Researcher: A lone tryptophan marks the binding site on our target, ribosomal protein L29 from the Vibrio 50S subunit.

The target sequence: MAAYSLTQEQKIQGLEKLKQVKANLKESRLRTLLSDRAVLVEKGENSQSTIEQSKLKRQIKLIDLEASRLKQRWN

The starting minibinder: MEEIFRLLEEINEYEDRINSESMEEISEYFEAVEVLLEEVVNTDDPSEEEVALNIAAQLLRRILRILKEN

Co-folded model of the target and the binder:
């Protein structure tokens, strides 16, 4: 009976590992979003096209919305 | 439980593969796995533990498949 049972420590370690991996994925995605955002900002600063600038601003807004949603949902 | 740890370590190796399209689906699977592992923490019944861990492993394999396909 005991040979087939998990200890409470093993169960808690599994749950903590899950939370760690979830946090790592969240942080990895956030880093990518920030990097992508910085590229778009630089493109906007260097652009002379009003149409391109407007497109870039919309793309940046979508990144900010995704980052906000990720922070809210991936707690 | 050893399979759960192995799957989680493998998922962690693919952490840079998550994208905006898969994020919502993967989040739902993580939430379900968390509920299942909490149930495992809160029960003394080995049969309930085995069922919950098997479902959790299936969901973790689904997450891993999504990450590998990106």
């Amino acid at each position: 009976m005991a040979a087939y049972s998990l200890t409470q420590e093993q169960k808690i370690q599994g749950l903590e590992k899950l939370k760690q991996v979830k946090a790592n994925l969240k942080e990895s995605r956030l880093r990518t979003l920030l990097s992508d955002r910085a590229v778009l900002v630089e493109k906007g600063e260097n652009s002379q096209s009003t149409i391109e600038q407007s497109k870039l601003k919309r793309q940046i807004k979508l990144i900010d919305l995704e980052a906000s949603r990720l922070k809210q949902r991936w707690n | 439980m050893e399979e759960i740890f192995r799957l989680l370590e493998e998922i962690n190796e693919y952490e840079d593969r998550i994208n905006s399209e898969s994020m919502e689906e993967i989040s739902e699977y993580f939430e379900a796995v968390e509920v299942l592992l909490e149930e495992v923490v809160n029960t003394d019944d080995p049969s309930e533990e085995e069922v919950a861990l098997n479902i959790a492993a299936q969901l973790l394999r689904r997450i891993l498949r999504i990450l590998k396909e990106n």

How do they meet?

Modeller: The binder's first two helices lie along the target's L15, L18, V21 and L25, and the second reaches that tryptophan, W74. All structures and outcomes here are computed, and none has been checked by experiment. Each step mutates the parent sequence, meaning the best binder so far.

Researcher: The first step is I18V/E24L/E28V. Binder I18 touches target R29 and W74, E24 pairs with target R69, and E28 grazes target R73.

Modeller: Predicted affinity holds level, so the parent sequence stays. V18 touches target L25 and R29, while salt bridges to target R69 and R73 disappear at no evident net cost.

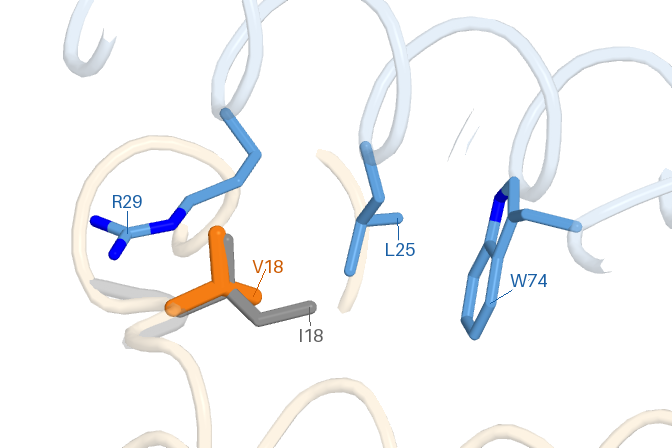
Binder I18V near target L25, R29 and W74, with the old side chain gray, the new one orange and target residues blue. Only one of the repeated predictions is pictured each time, with dashes for its possible hydrogen bonds; a bond that most other predictions lack is treated as absent in the text.

Researcher: What about E28P alone, replacing the glutamate that grazes target R73?

Modeller: Predicted affinity rises, and E28P is kept. Proline makes no lasting contact, but binder S20 now rests against target E66, and M23 against target L25. Its rigid backbone may reposition the second helix.

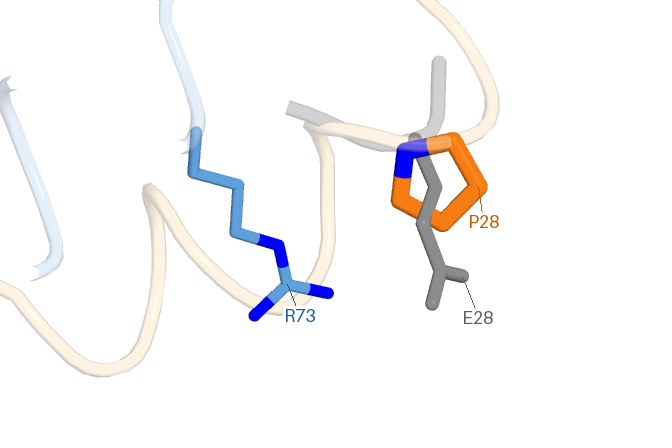
Binder E28P beside target R73.

Researcher: And E9R/F30Q? E9 pairs with target K17, and F30 nestles among target L18, V21, K22, L25 and W74.

Modeller: The pair is dropped because predicted affinity falls. R9 loses the salt bridge, and Q30 retains only target K22 and W74. Stripping an aromatic ring from a hydrophobic patch probably hurts, though placing arginine near lysine could too.

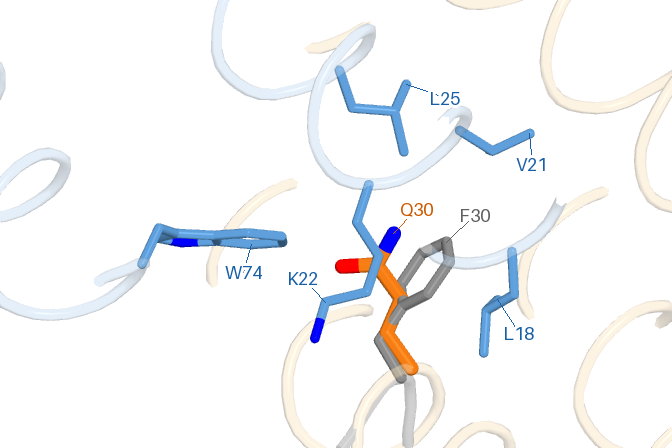
Binder F30Q among target L18, V21, K22, L25 and W74.

Researcher: In Y14I/D16F/S27T, Y14 and D16 start out skimming target L25 and S28, while S27 touches target W74.

Modeller: With predicted affinity about the same, the parent sequence stands. T27 touches target R73 and hydrogen-bonds to W74, but hydrogen bonds from binder E15 and S20 are lost, perhaps offsetting that.

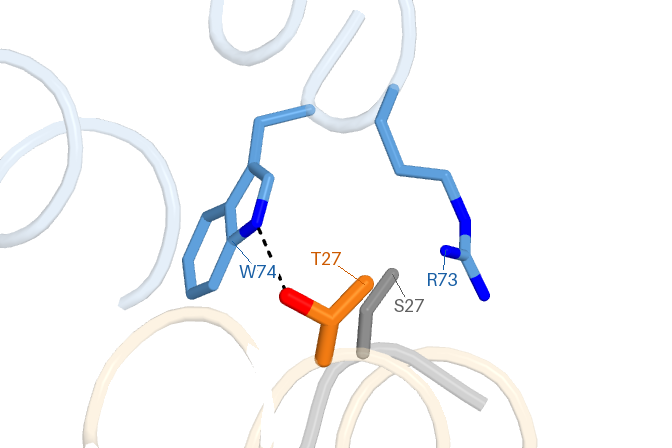
Binder S27T beside target R73 and W74.

Researcher: How does L8D/I18V/E34Y fare? L8 covers target K17, L18 and V21, I18 touches target L25, and E34 touches target L18 and pairs with K22.

Modeller: Predicted affinity falls sharply, and nothing is kept. No reliable bound arrangement emerges. Burying aspartate against hydrophobic residues is a plausible cause, but the removal of E34's charge cannot be separated from it.

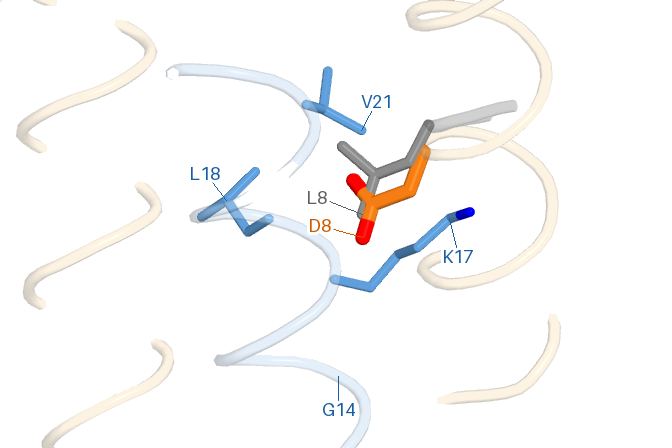
Binder L8D with target K17, L18 and V21.

Researcher: Next is E15R/S20T. E15 has a backbone hydrogen bond with target S28, and S20 hydrogen-bonds to target R29 and E66.

Modeller: Both join the parent sequence, as predicted affinity rises. Those bonds persist, and R15 now lies along target N24, L25 and S28. Arginine's long side chain may supply useful packing, although T20 could share the credit.

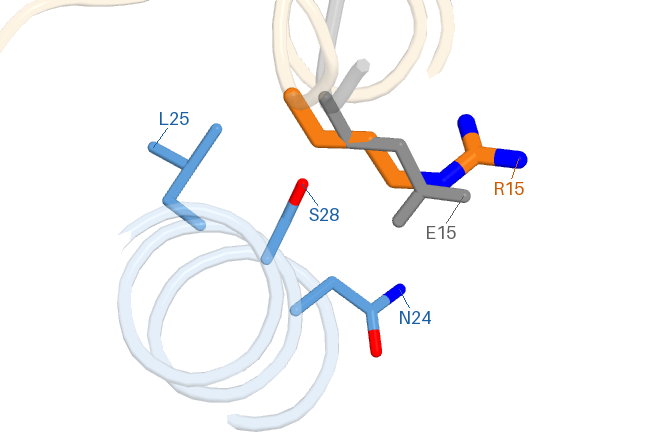
Binder E15R alongside target N24, L25 and S28.

Researcher: What of F5M/I18V? F5 lies against target Q13, G14 and K17, and I18 against target L25.

Modeller: Predicted affinity hardly moves, and neither is adopted. M5 keeps only target K17, and V18 just brushes the target. The contacts don't explain why this costs so little.

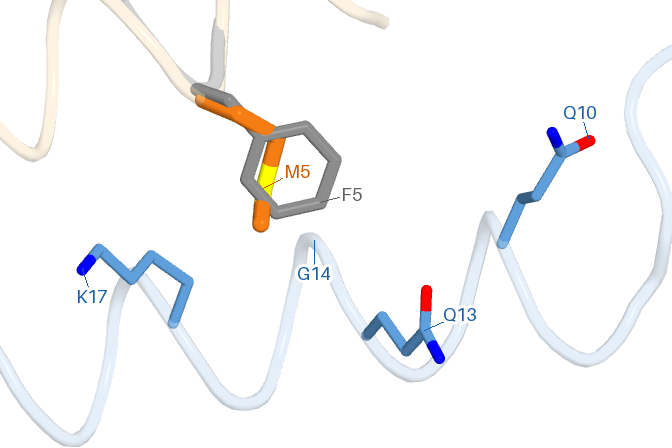
Binder F5M near target Q13, G14 and K17.

Researcher: And D16T/M23I/E50F? D16 hydrogen-bonds to target S28, M23 touches target L25, R29, L70 and W74, and E50 has no stable partner.

Modeller: There is no clear change in predicted affinity, so the parent sequence remains. T16 loses its bond, I23 loses target L25, and F50 finds no partner. New hydrogen bonds from binder S27 to target R73 and W74 may compensate.

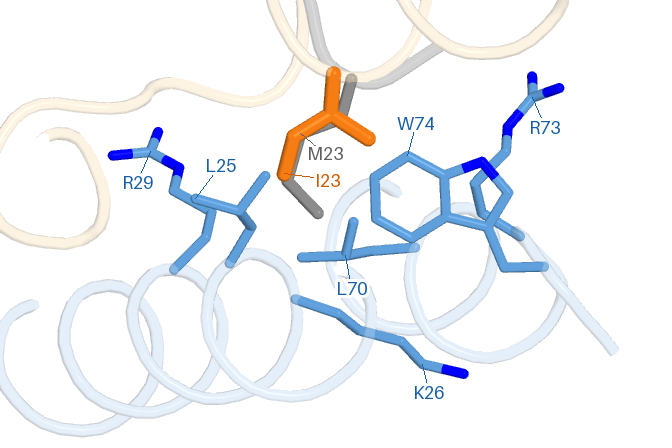
Binder M23I among target L25, R29, L70 and W74.

Researcher: Take D16G/S27A/E31D. D16 bonds to target S28, S27 touches target W74, and E31 currently lacks a steady contact.

Modeller: Predicted affinity rises, and all three carry forward. G16 gives up the bond, but A27 meets target R73 and W74, D31 forms a salt bridge with R73, and binder M23 gains a backbone hydrogen bond with W74. Shorter side chains may let this helix settle closer.

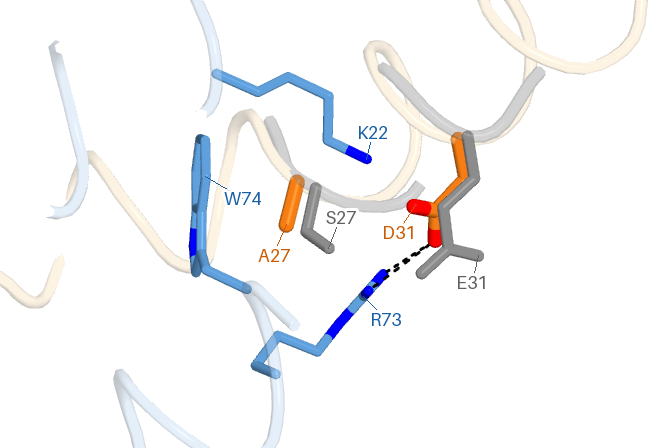
Binder S27A/E31D near target K22, R73 and W74.

Researcher: What happens with N12I/P28R? N12 touches target V21 and hydrogen-bonds to N24, while P28 grazes target R73.

Modeller: Here predicted affinity falls, and both are discarded. The new isoleucine keeps target V21 but cannot make the hydrogen bond, and R28 only skims target R73. Losing either the bond or proline's rigidity could be responsible.

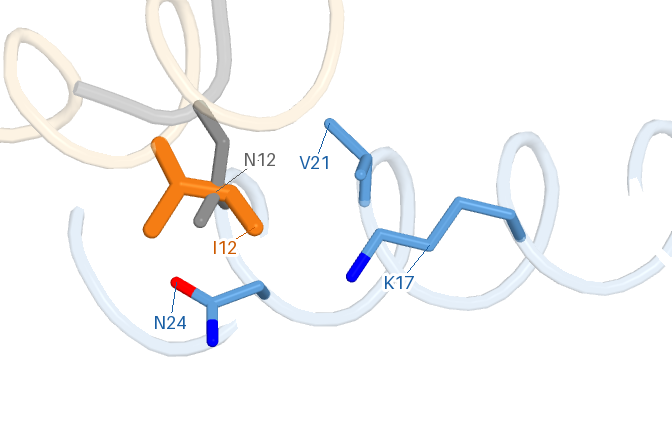
Binder N12I near target K17, V21 and N24.

Researcher: And M1S/N12G/A27G? M1 touches target L6, N12 meets target V21 and N24, and A27 meets target R73 and W74.

Modeller: The parent sequence stays, since predicted affinity falls. All three positions are left with glancing contact. Lost packing may be compounded by glycine's tendency to loosen helices.

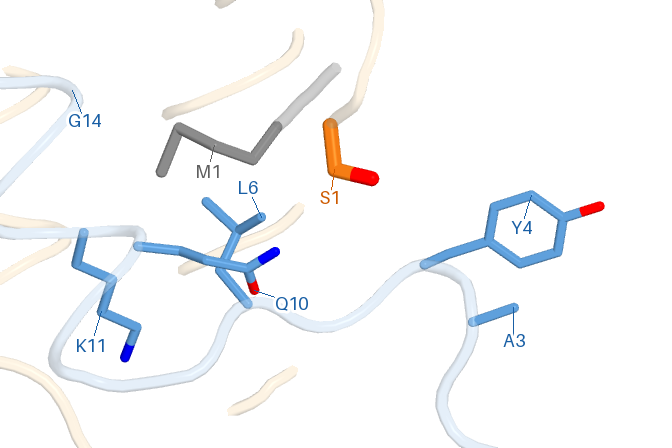
Binder M1S near target Y4, L6 and Q10.

Researcher: Then comes P28S/E38D, where P28 grazes target R73 and E38 rests on target L15.

Modeller: Predicted affinity falls, so neither is kept. S28 still grazes target R73, while the shorter D38 scarcely reaches target L15. Binder M23 also loses its bond with target W74, possibly because the helix shifts without proline.

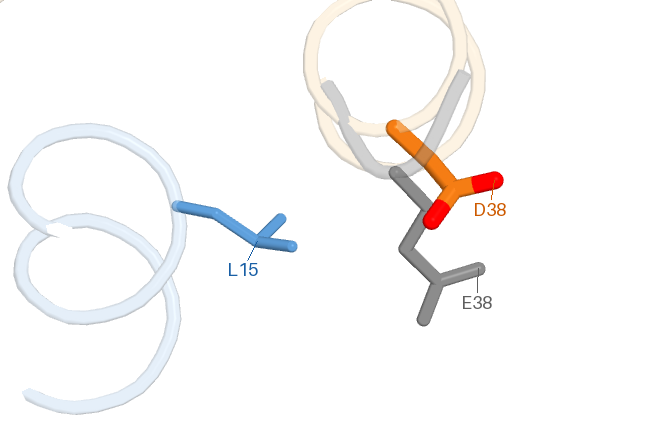
Binder E38D beside target L15.

Researcher: What does E49F do? E49 lies against target K11 and forms a salt bridge with it.

Modeller: It leaves predicted affinity essentially unchanged and is not adopted. F49 touches target Y4, L6 and K11, so added packing apparently balances the lost charge pair.

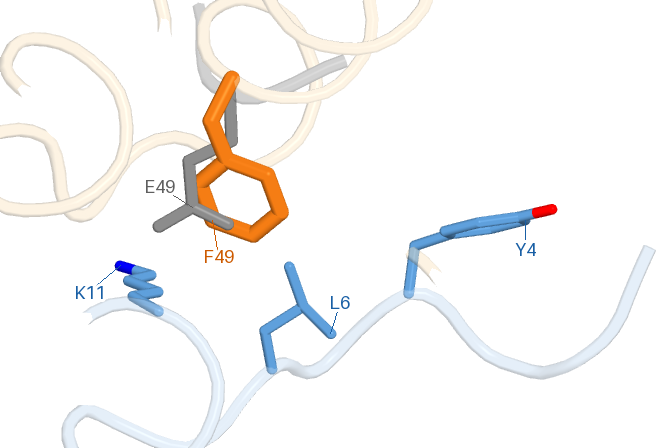
Binder E49F near target Y4, L6 and K11.

Researcher: How about Y14W/R15F/L37P? Y14 brushes target L25, R15 touches target N24, and L37 sits on target L15 and L18.

Modeller: Predicted affinity falls steeply, and the set is dropped. No dependable complex remains to inspect. Proline probably disrupts the second helix while removing a hydrophobic contact, though the new aromatics may contribute.

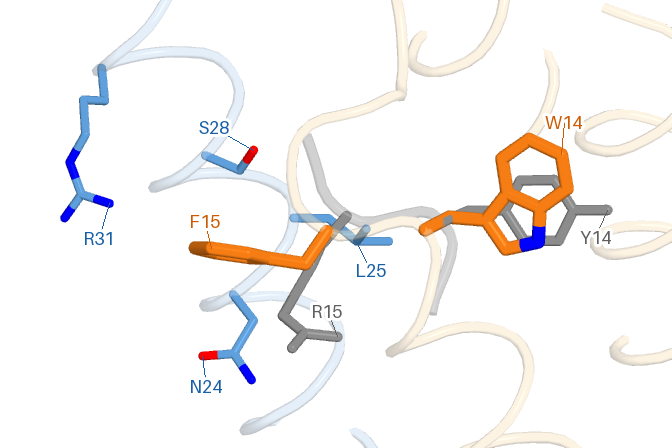
Binder Y14W/R15F with target N24, L25, S28 and R31.

Researcher: And M23L alone? M23 touches target L25, L70 and W74, with a backbone hydrogen bond to the tryptophan.

Modeller: Predicted affinity falls, so methionine stays. L23 keeps those neighbours and adds target R29, but the bond disappears, and binder A27 and D31 lose target R73. Since isoleucine seemed tolerated in an earlier combination, I suspect leucine's particular fit rather than branching itself.

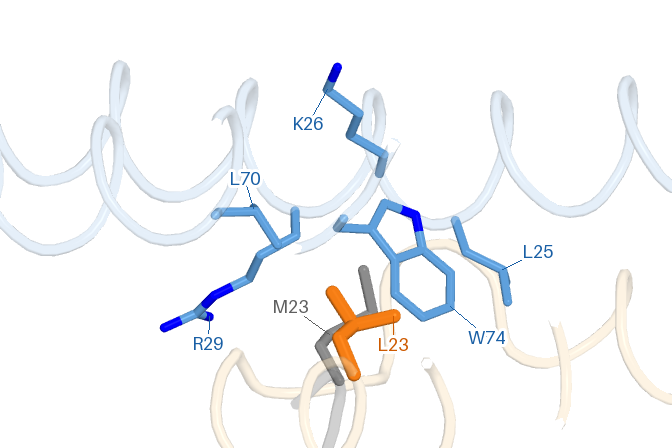
Binder M23L among target L25, R29, L70 and W74.

Researcher: What about E9T/T20R/L53T? E9 pairs with target K17, T20 hydrogen-bonds to target R29 and E66, and L53 grazes target L6.

Modeller: Predicted affinity rises, making this the parent sequence. The salt bridge and those hydrogen bonds vanish, R20 rests against target E66, T53 still grazes target L6, and binder L8 regains target V21. Arginine near glutamate may help, but the contacts don't clearly explain the gain.

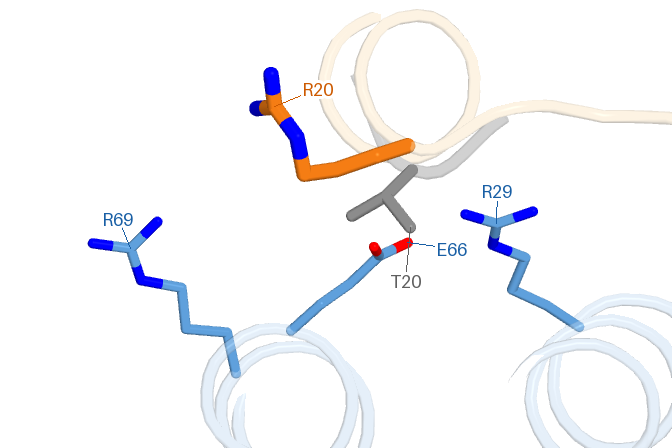
Binder T20R near target R29, E66 and R69.

Researcher: Which design is best overall?

Modeller: That one, with predicted affinity far above the start and a confidently modelled interface. Relative to the start, it carries E9T/E15R/D16G/S20R/S27A/E28P/E31D/L53T.

Its sequence: MEEIFRLLTEINEYRGRINRESMEEIAPYFDAVEVLLEEVVNTDDPSEEEVATNIAAQLLRRILRILKEN

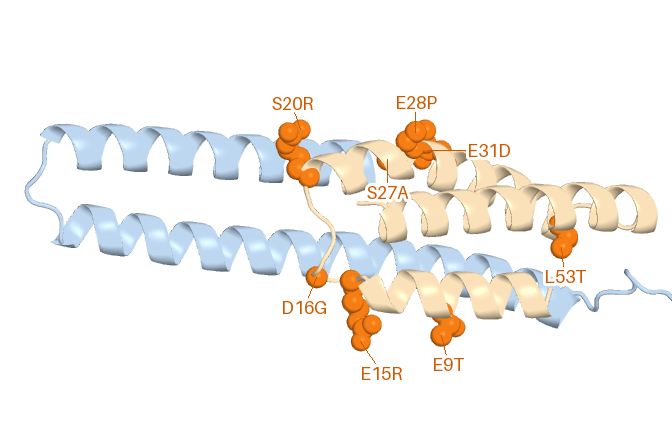
The final complex, with the target pale blue, the binder pale orange and side chains that differ from the start as orange spheres.

Researcher: So what does this target want from a binder?

Modeller: The predictions favor a hydrophobic face, with binder L8, F30 and L37 covering the target's stripe from L15 to L25. Around target W74 and R73, they favor methionine at binder position 23, a small alanine at 27, proline at 28 and aspartate at 31. At the polar edges, binder N12 and R15 meet target N24, E34 pairs with target K22, and R20 faces target E66.

Of these preferences, only P28 and M23 rest on single mutations; the others are inferred from combinations and contacts. With that caution, the predictions argue against polar replacements at binder positions 8 and 30, leucine at 23, glycine at 12 or 27, and proline at 37.